The binder, an antibody Fv, covers a patch of strands and loops on a DUF1637 domain-containing protein from Peptoniphilaceae. Lysines line one part of this surface and acidic side chains another, with asparagines, a proline and exposed phenylalanines making up much of the rest.

Target sequence: MIGYVGSMPGKVFKEKEFTLVKKVLASGEIIENHNHPGFTVLVTIVKGEIKVLLNDEEDRDFEPGKVLKFDGENFISIEAIKDSEFFVTLIKKNE

Starting Fv: VH: EVQLVESGGGLVQPGGSLRLSCAASGFTDDDDQVHWVRQAPGKGLEWVGWINLDYGITDYADSVKGRFTISADTSKNTAYLQMNSLRAEDTAVYYCARQEYNRIYWGQGTLVTVSS VL: DIQMTQSPSSLSASVGDRVTITCRASQDVYKYVAWYQQKPGKAPKLLIYSSKKLASGVPSRFSGSGSGTDFTLTISSLQPEDFATYYCQQALHRHLTFGQGTKVEIK

Computed backbone of the complex, before any changes:
């Protein structure tokens, strides 16, 4: 089959080169501080609005149509300002 | 609730090999990072290496690079430290430590003695 | 590698004393410093993470502060069970590095 469609929360695709995770958060829910060493991380918001902290200092608000990229060595926490849906793409670094 | 049990320590001659195991229980997953840390008698704590369990990505301290290998068997919830070409200075209590979010949980340690 | 320089290397104190231990990182580690207590023959026990957050089950007499490069662990009123060795640790980078330790002894 050419082309695969995934829409369920959790690990949508887990491939050799990348993992893609769908997150669904209710307003006020928090993903606590964590990191992903060895990966480049993309956060793509498709519904709602989220607040992101990088290393507890870089406060950013995201709405649909925006993508965050950061080095996975850094820590991230996320708070849903509204009911939100977003994708986290973990791309394995070449080392 | 999370428990880590190291095993495989013992007495070994210089140049010998030993494999340590770190078995986890009470695991509820999402954070896949395991560190190995050692403490020589009367000394401080020294990081040995680390593994990402999901992809097997590893990193090592310079003092053990090329001699030690970290691996994992996720079906058994177990990480391993293979130690080759052991030297007297590798004598230490070896701890495995599991990182969940920004918190680290330690096992009780297993003693490795490298002596003739 | 990020060097962690801990001070003092040892101190003597009495029950009820206020004890302060400091730690300096060789580069900015933001708030990602943890403090551990270790008694002879035991694994390190987490006291403080993220510079100032108290780990579960740790008495409120323990507190932490600092960000960037300078960090402090404080015991507000020393108790008999607090005589131990204390370590700071940076947790920003996966190559974990530790201070050399501070032995707190009974006076």
């Amino acid at each position: 089959m050419i082309g695969y469609v995934g829409s369920m929360p959790g690990k949508v695709f887990k491939e050799k080169e990348f993992t893609l995770v769908k997150k669904v958060l209710a307003s006020g829910e928090i993903i606590e501080n964590h990191n992903h060493p060895g990966f480049t991380v993309l956060v793509t918001i498709v519904k709602g609005e989220i607040k992101v902290l990088l290393n507890d200092e870089e406060d950013r608000d995201f709405e649909p149509g925006k993508v965050l990229k950061f080095d996975g060595e850094n820590f991230i926490s996320i708070e849903a300002i509204k009911d939100s849906e977003f994708f986290v793409t973990l791309i394995k670094k070449n080392e | 609730e999370v428990q880590l049990v190291e095993s495989g320590g013992g007495l070994v001659q210089p140049g010998g090999s030993l494999r340590l195991s770190c078995a986890a229980s009470g695991f509820t997953d999402d954070d896949d990072q395991v560190h190995w840390v050692r403490q020589a008698p009367g000394k401080g704590l020294e990081w040995v290496g680390w593994i990402n369990l999901d992809y097997g990505i590893t990193d090592y301290a310079d003092s053990v690079k090329g001699r030690f290998t970290i691996s994992a068997d996720t079906s058994k919830n177990t990480a391993y430290l293979q130690m080759n070409s052991l030297r007297a200075e590798d004598t230490a209590v070896y701890y495995c430590a599991r990182q969940e979010y920004n918190r680290i949980y330690w096992g009780q340690g297993t003693l490795v003695t490298v002596s003739s | 590698d990020i060097q962690m320089t801990q001070s003092p290397s040892s101190l003597s104190a009495s029950v009820g004393d206020r004890v302060t231990i400091t730690c300096r990182a060789s580069q900015d580690v933001y708030k990602y410093v943890a403090w551990y207590q270790q008694k002879p023959g035991k694994a390190p026990k987490l006291l403080i993470y993220s510079s100032k957050k108290l780990a579960s089950g740790v008495p409120s007499r323990f507190s932490g502060s600092g960000s960037g490069t300078d960090f402090t662990l404080t015991i507000s009123s020393l108790q008999p069970e607090d005589f131990a060795t204390y370590y700071c640790q940076q947790a920003l980078h996966r190559h974990l590095t530790f201070g050399q330790g501070t032995k707190v002894e009974i006076k």

Numbering runs sequentially along each chain, not by an antibody scheme. At the start, heavy-chain CDR-H2 meets the target's Pro37, Phe39 and nearby lysines, while CDR-H3 lies against Glu32 to His34 and Phe75. The light-chain loops also reach target Phe75, along with Asn55 to Glu57 and Glu73. All structures and binding changes here come from computational prediction, not laboratory measurement. Each round modifies the best design so far, called the parent.

## Round 1: CDR-H2 and CDR-L3

Heavy-chain Y55F with light-chain L92G ranks far lower than the starting design. Heavy-chain Tyr55 rests against target Lys14 and Phe39 and hydrogen-bonds to Thr19, while light-chain Leu92 leans on target Phe75. Phenylalanine lacks the hydroxyl, and glycine gives up the side chain altogether. The variant cannot be placed reliably on the target, and either replacement could be responsible.

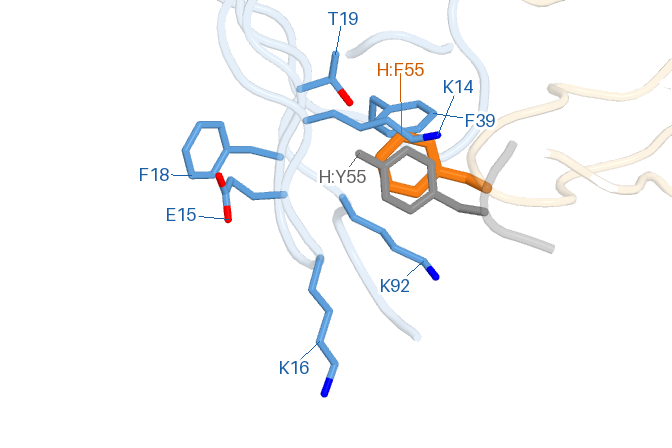
Heavy-chain Y55F, with the old side chain gray, the new one orange, and target residues including Lys14, Thr19 and Phe39 blue. Each close-up shows one of several predicted models, with close polar atoms joined by dashes; some don't hold up in repeat predictions, and the text doesn't count them.

## Round 2: Heavy-chain 52

Heavy-chain N52Q gives a predicted gain and becomes the parent. Asparagine only grazes target Phe39, whereas glutamine settles against the ring, probably because its extra methylene supplies the reach. Elsewhere, heavy-chain Tyr55 trades its packing on target Lys14 for Lys16, and light-chain Lys31 forms a salt bridge with target Asp56.

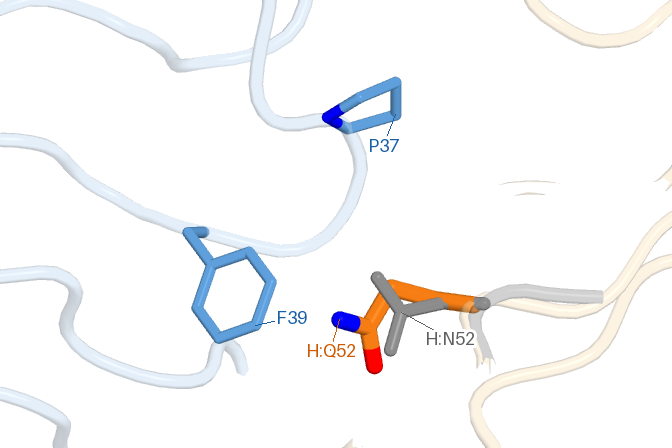
Heavy-chain N52Q beside target Pro37 and Phe39.

## Round 3: The CDR-L1 tyrosines

Light-chain Y30T and Y32F together bring a large predicted loss. In the parent, light-chain Tyr30 covers target Asn55 and Glu57, and light-chain Tyr32 lies against target Asn33, Asn55 and Phe75, hydrogen-bonding to Asn33. Threonine offers much less surface, and phenylalanine has no hydroxyl. No trustworthy pose emerges to show what takes the place of those contacts.

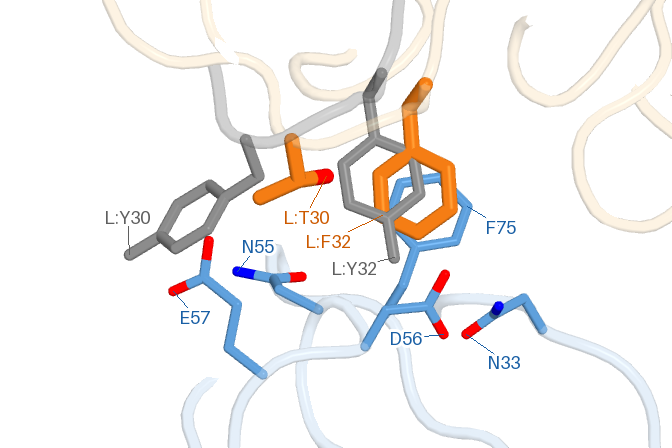
Light-chain Y30T and Y32F with target Asn33, Asn55, Glu57 and Phe75.

## Round 4: Light-chain 32 and 91

Light-chain Y32F, now paired with light-chain A91I, ranks higher, and both are carried forward. Phe32 loses the hydrogen bond to target Asn33 but keeps the ring's packing. Ile91, like the alanine, only brushes target Phe75, while heavy-chain Asn102 gains contact with target Asn33. Neither replacement can claim the gain alone, but the tolerance for phenylalanine points to Y30T as the likelier problem in round 3.

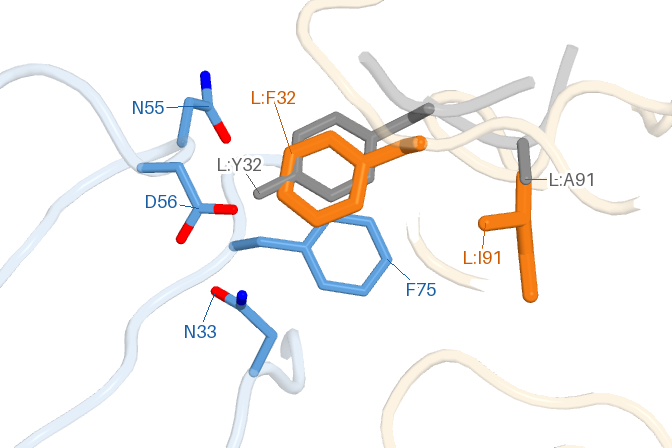
Light-chain Y32F and A91I near target Asn33, Asn55 and Phe75.

## Round 5: Heavy-chain aspartates

With heavy-chain D31Y and D54Q, the Fv is predicted to bind much more weakly. Tyr31 finds a new contact on target His34, but Gln54 gives up the salt bridge to target Lys11 and most of the packing on Lys14. The pose shifts, and heavy-chain Gln52 comes off target Phe39. Removing a negative charge beside these lysines is a plausible cause, though it is not tested alone.

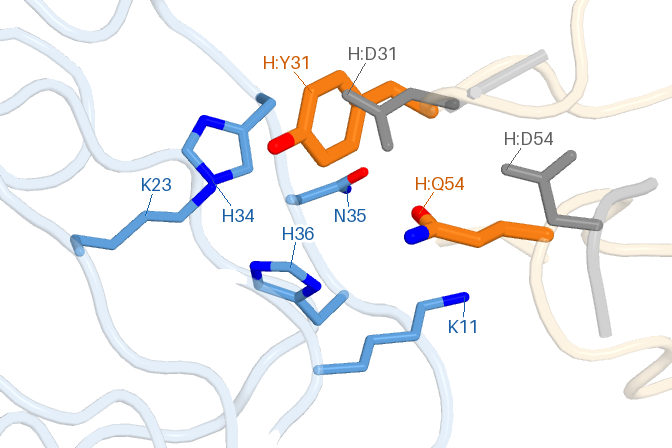
Heavy-chain D31Y and D54Q with target Lys11 and His34, the old binder laid onto the new pose.

## Round 6: Heavy-chain 52 and 55

Heavy-chain Q52R plus Y55N ranks far lower. Both parent residues touch target Phe39, and Tyr55 also packs against target Lys16 and Lys92 and hydrogen-bonds to Thr19 and the backbone of Glu15 and Phe18. Asparagine is probably too short to span that site, and arginine adds positive charge to a lysine-rich region. The variant's pose is too uncertain to check either idea.

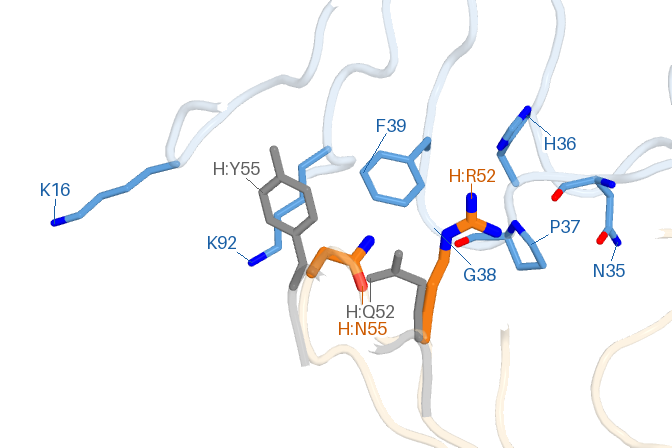
Heavy-chain Q52R and Y55N laid onto the parent's pose, with target Lys16, Phe39 and Lys92.

## Round 7: CDR-H3 and CDR-L1

Combining heavy-chain N102Y with light-chain F32M produces a predicted loss. Tyr102 keeps the backbone hydrogen bond to target Asn33 and the packing on Asn33 and Phe75. Met32 still meets target Asn55 and Phe75 but exchanges Asn33 for Asp56, and light-chain Ile91 closes in on Phe75. A flexible methionine may fit less well than a flat ring, although the tyrosine could also contribute.

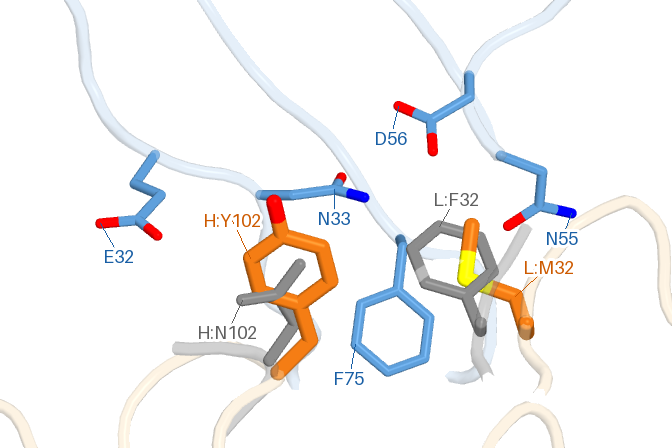
Heavy-chain N102Y and light-chain F32M among target Asn33, Asn55, Asp56 and Phe75.

## Round 8: Heavy-chain 30 and 102

Heavy-chain D30K with N102S leaves the ranking essentially unchanged, so the parent stays. Asp30 hardly reaches target Lys11, and lysine finds no stable partner. Ser102 loses packing on target Asn33 but retains the backbone hydrogen bond and the Phe75 contact, suggesting that a small neutral residue can serve here.

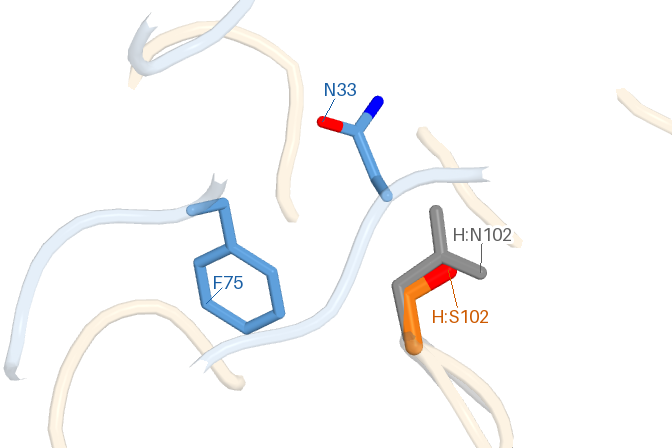
Heavy-chain N102S beside target Asn33 and Phe75.

## Round 9: Light-chain 31 and 94

Light-chain K31R with R94V is predicted to bind more tightly, making this the new parent. Arg31 only skims target Asp56, as the lysine does in the preceding parent, and Val94 surrenders the salt bridge to target Glu73. These local contacts do not explain the gain. It may reflect better seating elsewhere, since heavy-chain Gln33 adds a hydrogen bond to the backbone of target Asn35 and heavy-chain Ile57 reaches target Gly38.

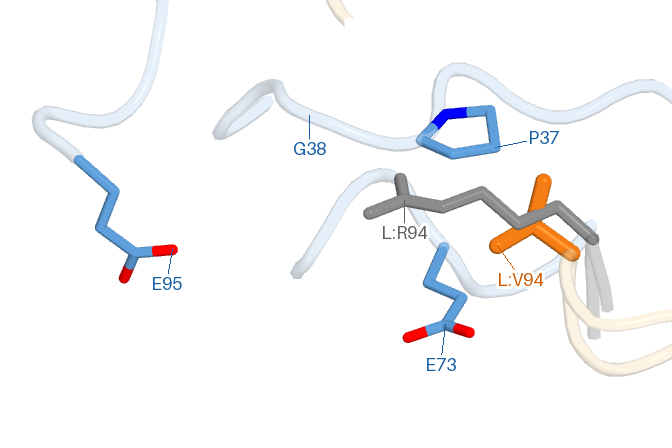
Light-chain R94V with target Pro37, Gly38 and Glu73.

## Round 10: CDR-H2 and CDR-L1

Heavy-chain Q52N and light-chain F32Q give a large predicted loss. Back at asparagine, position 52 again falls short of target Phe39. Gln32 hydrogen-bonds to target Asp56 and still touches Phe75, but no longer covers Asn33 or Asn55. Heavy-chain Ile57 also leaves target Gly38. The new polar contact apparently cannot make up for the lost packing.

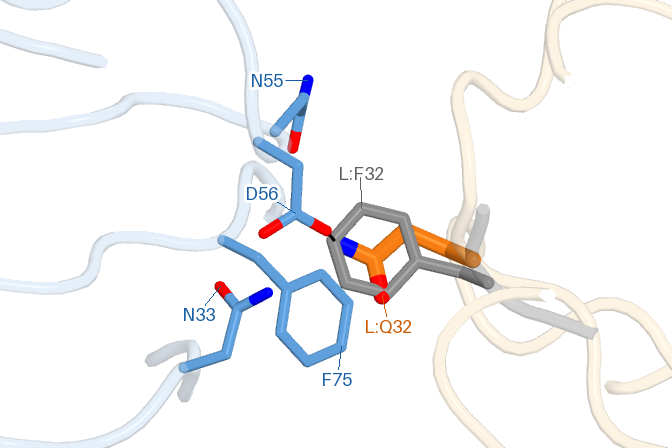
Light-chain F32Q among target Asn33, Asn55, Asp56 and Phe75.

## Round 11: CDR-H3 and CDR-L2

Heavy-chain N102D with light-chain A55H ranks far below the parent. Asp102 loses the backbone hydrogen bond to target Asn33 and keeps only a glancing contact with Asn33 and Phe75. Light-chain position 55 makes no lasting contact before or after, so the aspartate is the stronger suspect.

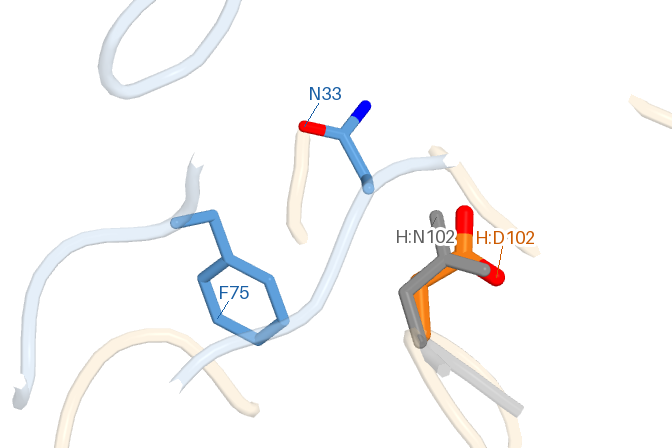
Heavy-chain N102D with target Asn33 and Phe75.

## Round 12: CDR-H1 and CDR-L1

The Fv carrying heavy-chain D29Y and light-chain Y30R is predicted to bind far more weakly. Heavy-chain position 29 does not engage the target in either form. Light-chain Arg30 abandons the tyrosine's packing on target Asn55 and Glu57 and scarcely meets Asp56. Acidic as this loop is, it seems to prefer a ring to a positive charge.

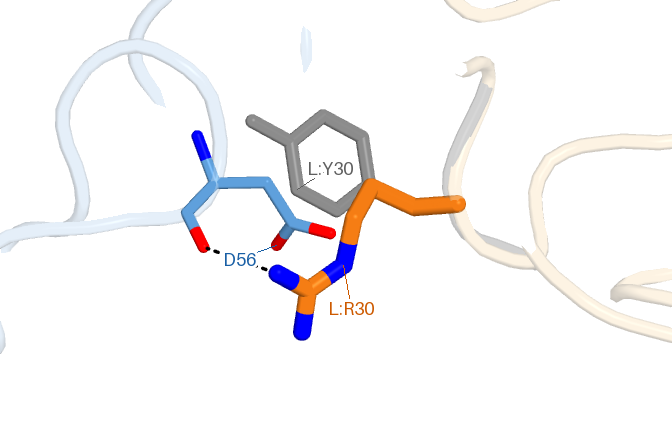
Light-chain Y30R near target Asp56, the old binder laid onto the new pose.

## Round 13: Heavy-chain 102

On its own, heavy-chain N102D causes a large predicted loss. The residue lets go of target Asn33 and Phe75, and more distant packing also fails, including heavy-chain Gln52 on target Phe39. Aspartate is nearly the shape of asparagine, so the likely cost is placing a carboxylate against an aromatic ring in an already acidic region.

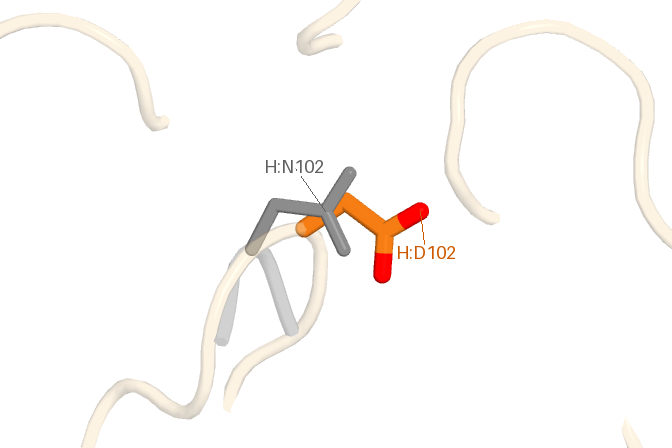
Heavy-chain N102D, the old binder laid onto the new pose, with no target residue close enough to draw.

## Round 14: CDR-H3 and CDR-L3

Heavy-chain N102D with light-chain L92Q ranks lower than the parent, though by less than N102D alone. Asp102 holds its packing on target Asn33 and Phe75 but loses the backbone hydrogen bond. Gln92, like the leucine in this parent, makes only faint contacts. Light-chain His93 and the Val94 backbone now engage target Glu73, which may soften the loss.

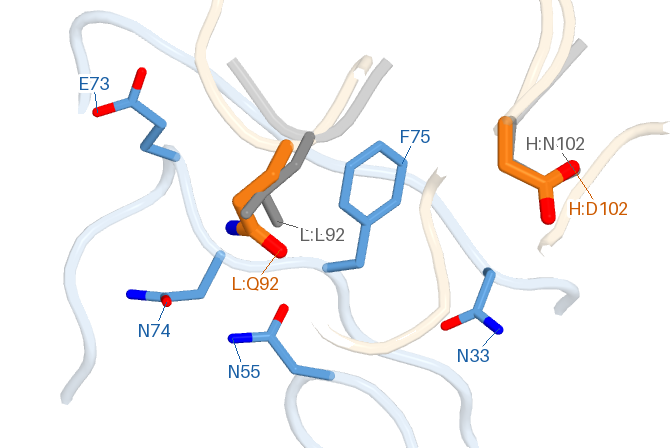
Heavy-chain N102D and light-chain L92Q with target Asn33, Glu73 and Phe75.

## Round 15: Heavy-chain 103

The single replacement heavy-chain R103N ranks far lower. Arginine forms a salt bridge with target Glu32, whereas the shorter, neutral asparagine has no steady partner. Hydrogen bonds from heavy-chain Asn102 to target Asn33 and heavy-chain Gln99 to target Asn35 disappear too, suggesting that the bridge helps hold CDR-H3 in place.

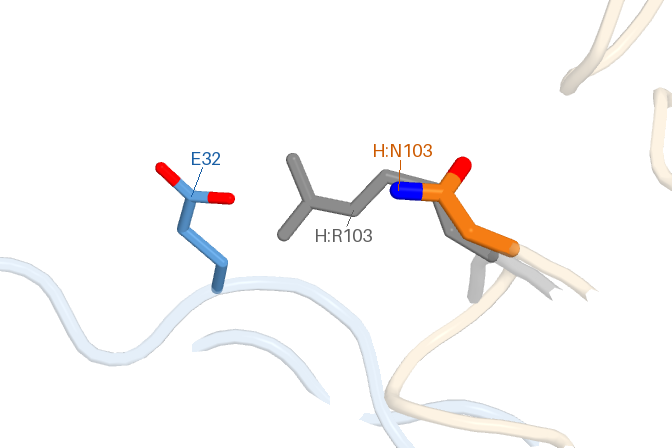
Heavy-chain R103N and target Glu32.

## Round 16: Heavy-chain 102 and light-chain 30

Pairing heavy-chain N102D with light-chain Y30R yields a large predicted loss. Here Asp102 preserves the parent's contacts with target Asn33 and Phe75. Arg30 leaves target Asn55 but forms a salt bridge with Glu57, and light-chain Arg31 pairs with target Asp56, while heavy-chain Tyr101 loses target His34. These contacts explain little of so large a drop, but the added salt bridges evidently do not rescue the design.

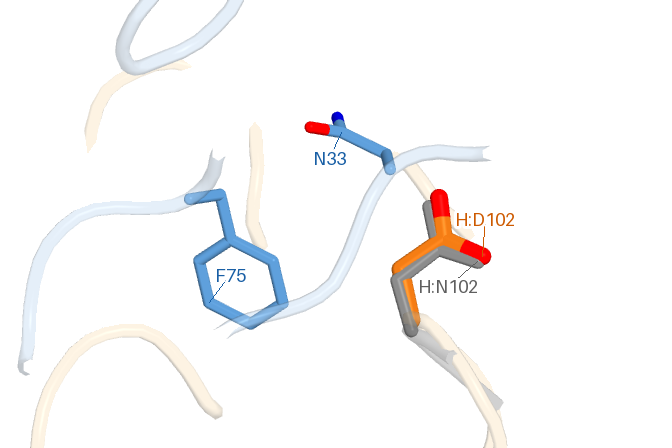
Heavy-chain N102D alongside target Asn33 and Phe75.

## What the target wants

The best design is that of round 9, carrying heavy-chain N52Q and light-chain K31R, Y32F, A91I and R94V. It ranks far higher than the start, and its interface is predicted with moderate confidence.

Final Fv: VH: EVQLVESGGGLVQPGGSLRLSCAASGFTDDDDQVHWVRQAPGKGLEWVGWIQLDYGITDYADSVKGRFTISADTSKNTAYLQMNSLRAEDTAVYYCARQEYNRIYWGQGTLVTVSS VL: DIQMTQSPSSLSASVGDRVTITCRASQDVYRFVAWYQQKPGKAPKLLIYSSKKLASGVPSRFSGSGSGTDFTLTISSLQPEDFATYYCQQILHVHLTFGQGTKVEIK

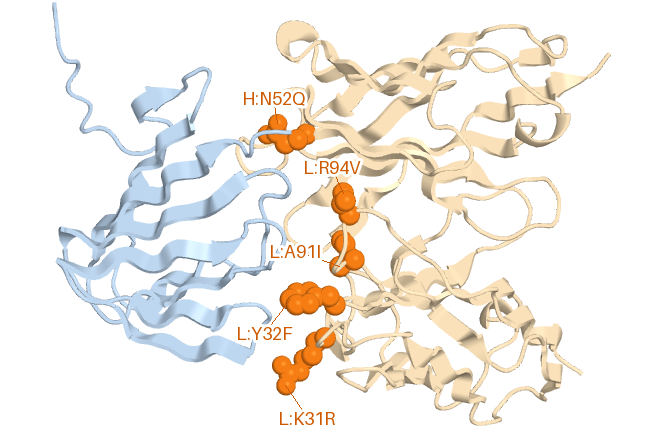
The final complex, with the target pale blue, the binder pale orange, and side chains that differ from the start as orange spheres.

The clearest evidence comes from single heavy-chain replacements. The predictions favor glutamine at 52, long enough to reach target Phe39, and arginine at 103 to pair with target Glu32. At 102 they favor a small neutral residue, asparagine or apparently serine, whose backbone bonds to target Asn33.

Paired replacements suggest, less firmly, keeping heavy-chain Asp54 against target Lys11 and heavy-chain Tyr55 between target Phe39 and Thr19. They also favor aromatic rings at light-chain 30 and 32, over target Asn55 and its neighbors, with the hydroxyl at 32 dispensable. In the final model, light-chain Ile91 rests on target Phe75. Heavy-chain Gln33, Trp50, Ile57, Gln99 and Tyr101 complete the interface, though none is varied here.

Above all, the predictions argue against aspartate at heavy-chain 102 and against giving up the bridge to target Glu32. They also disfavor variants that trade interface rings for smaller or more flexible side chains. Salt bridges need judging individually, since the one to target Glu73 appears expendable and new ones to Asp56 and Glu57 do not guarantee a predicted gain.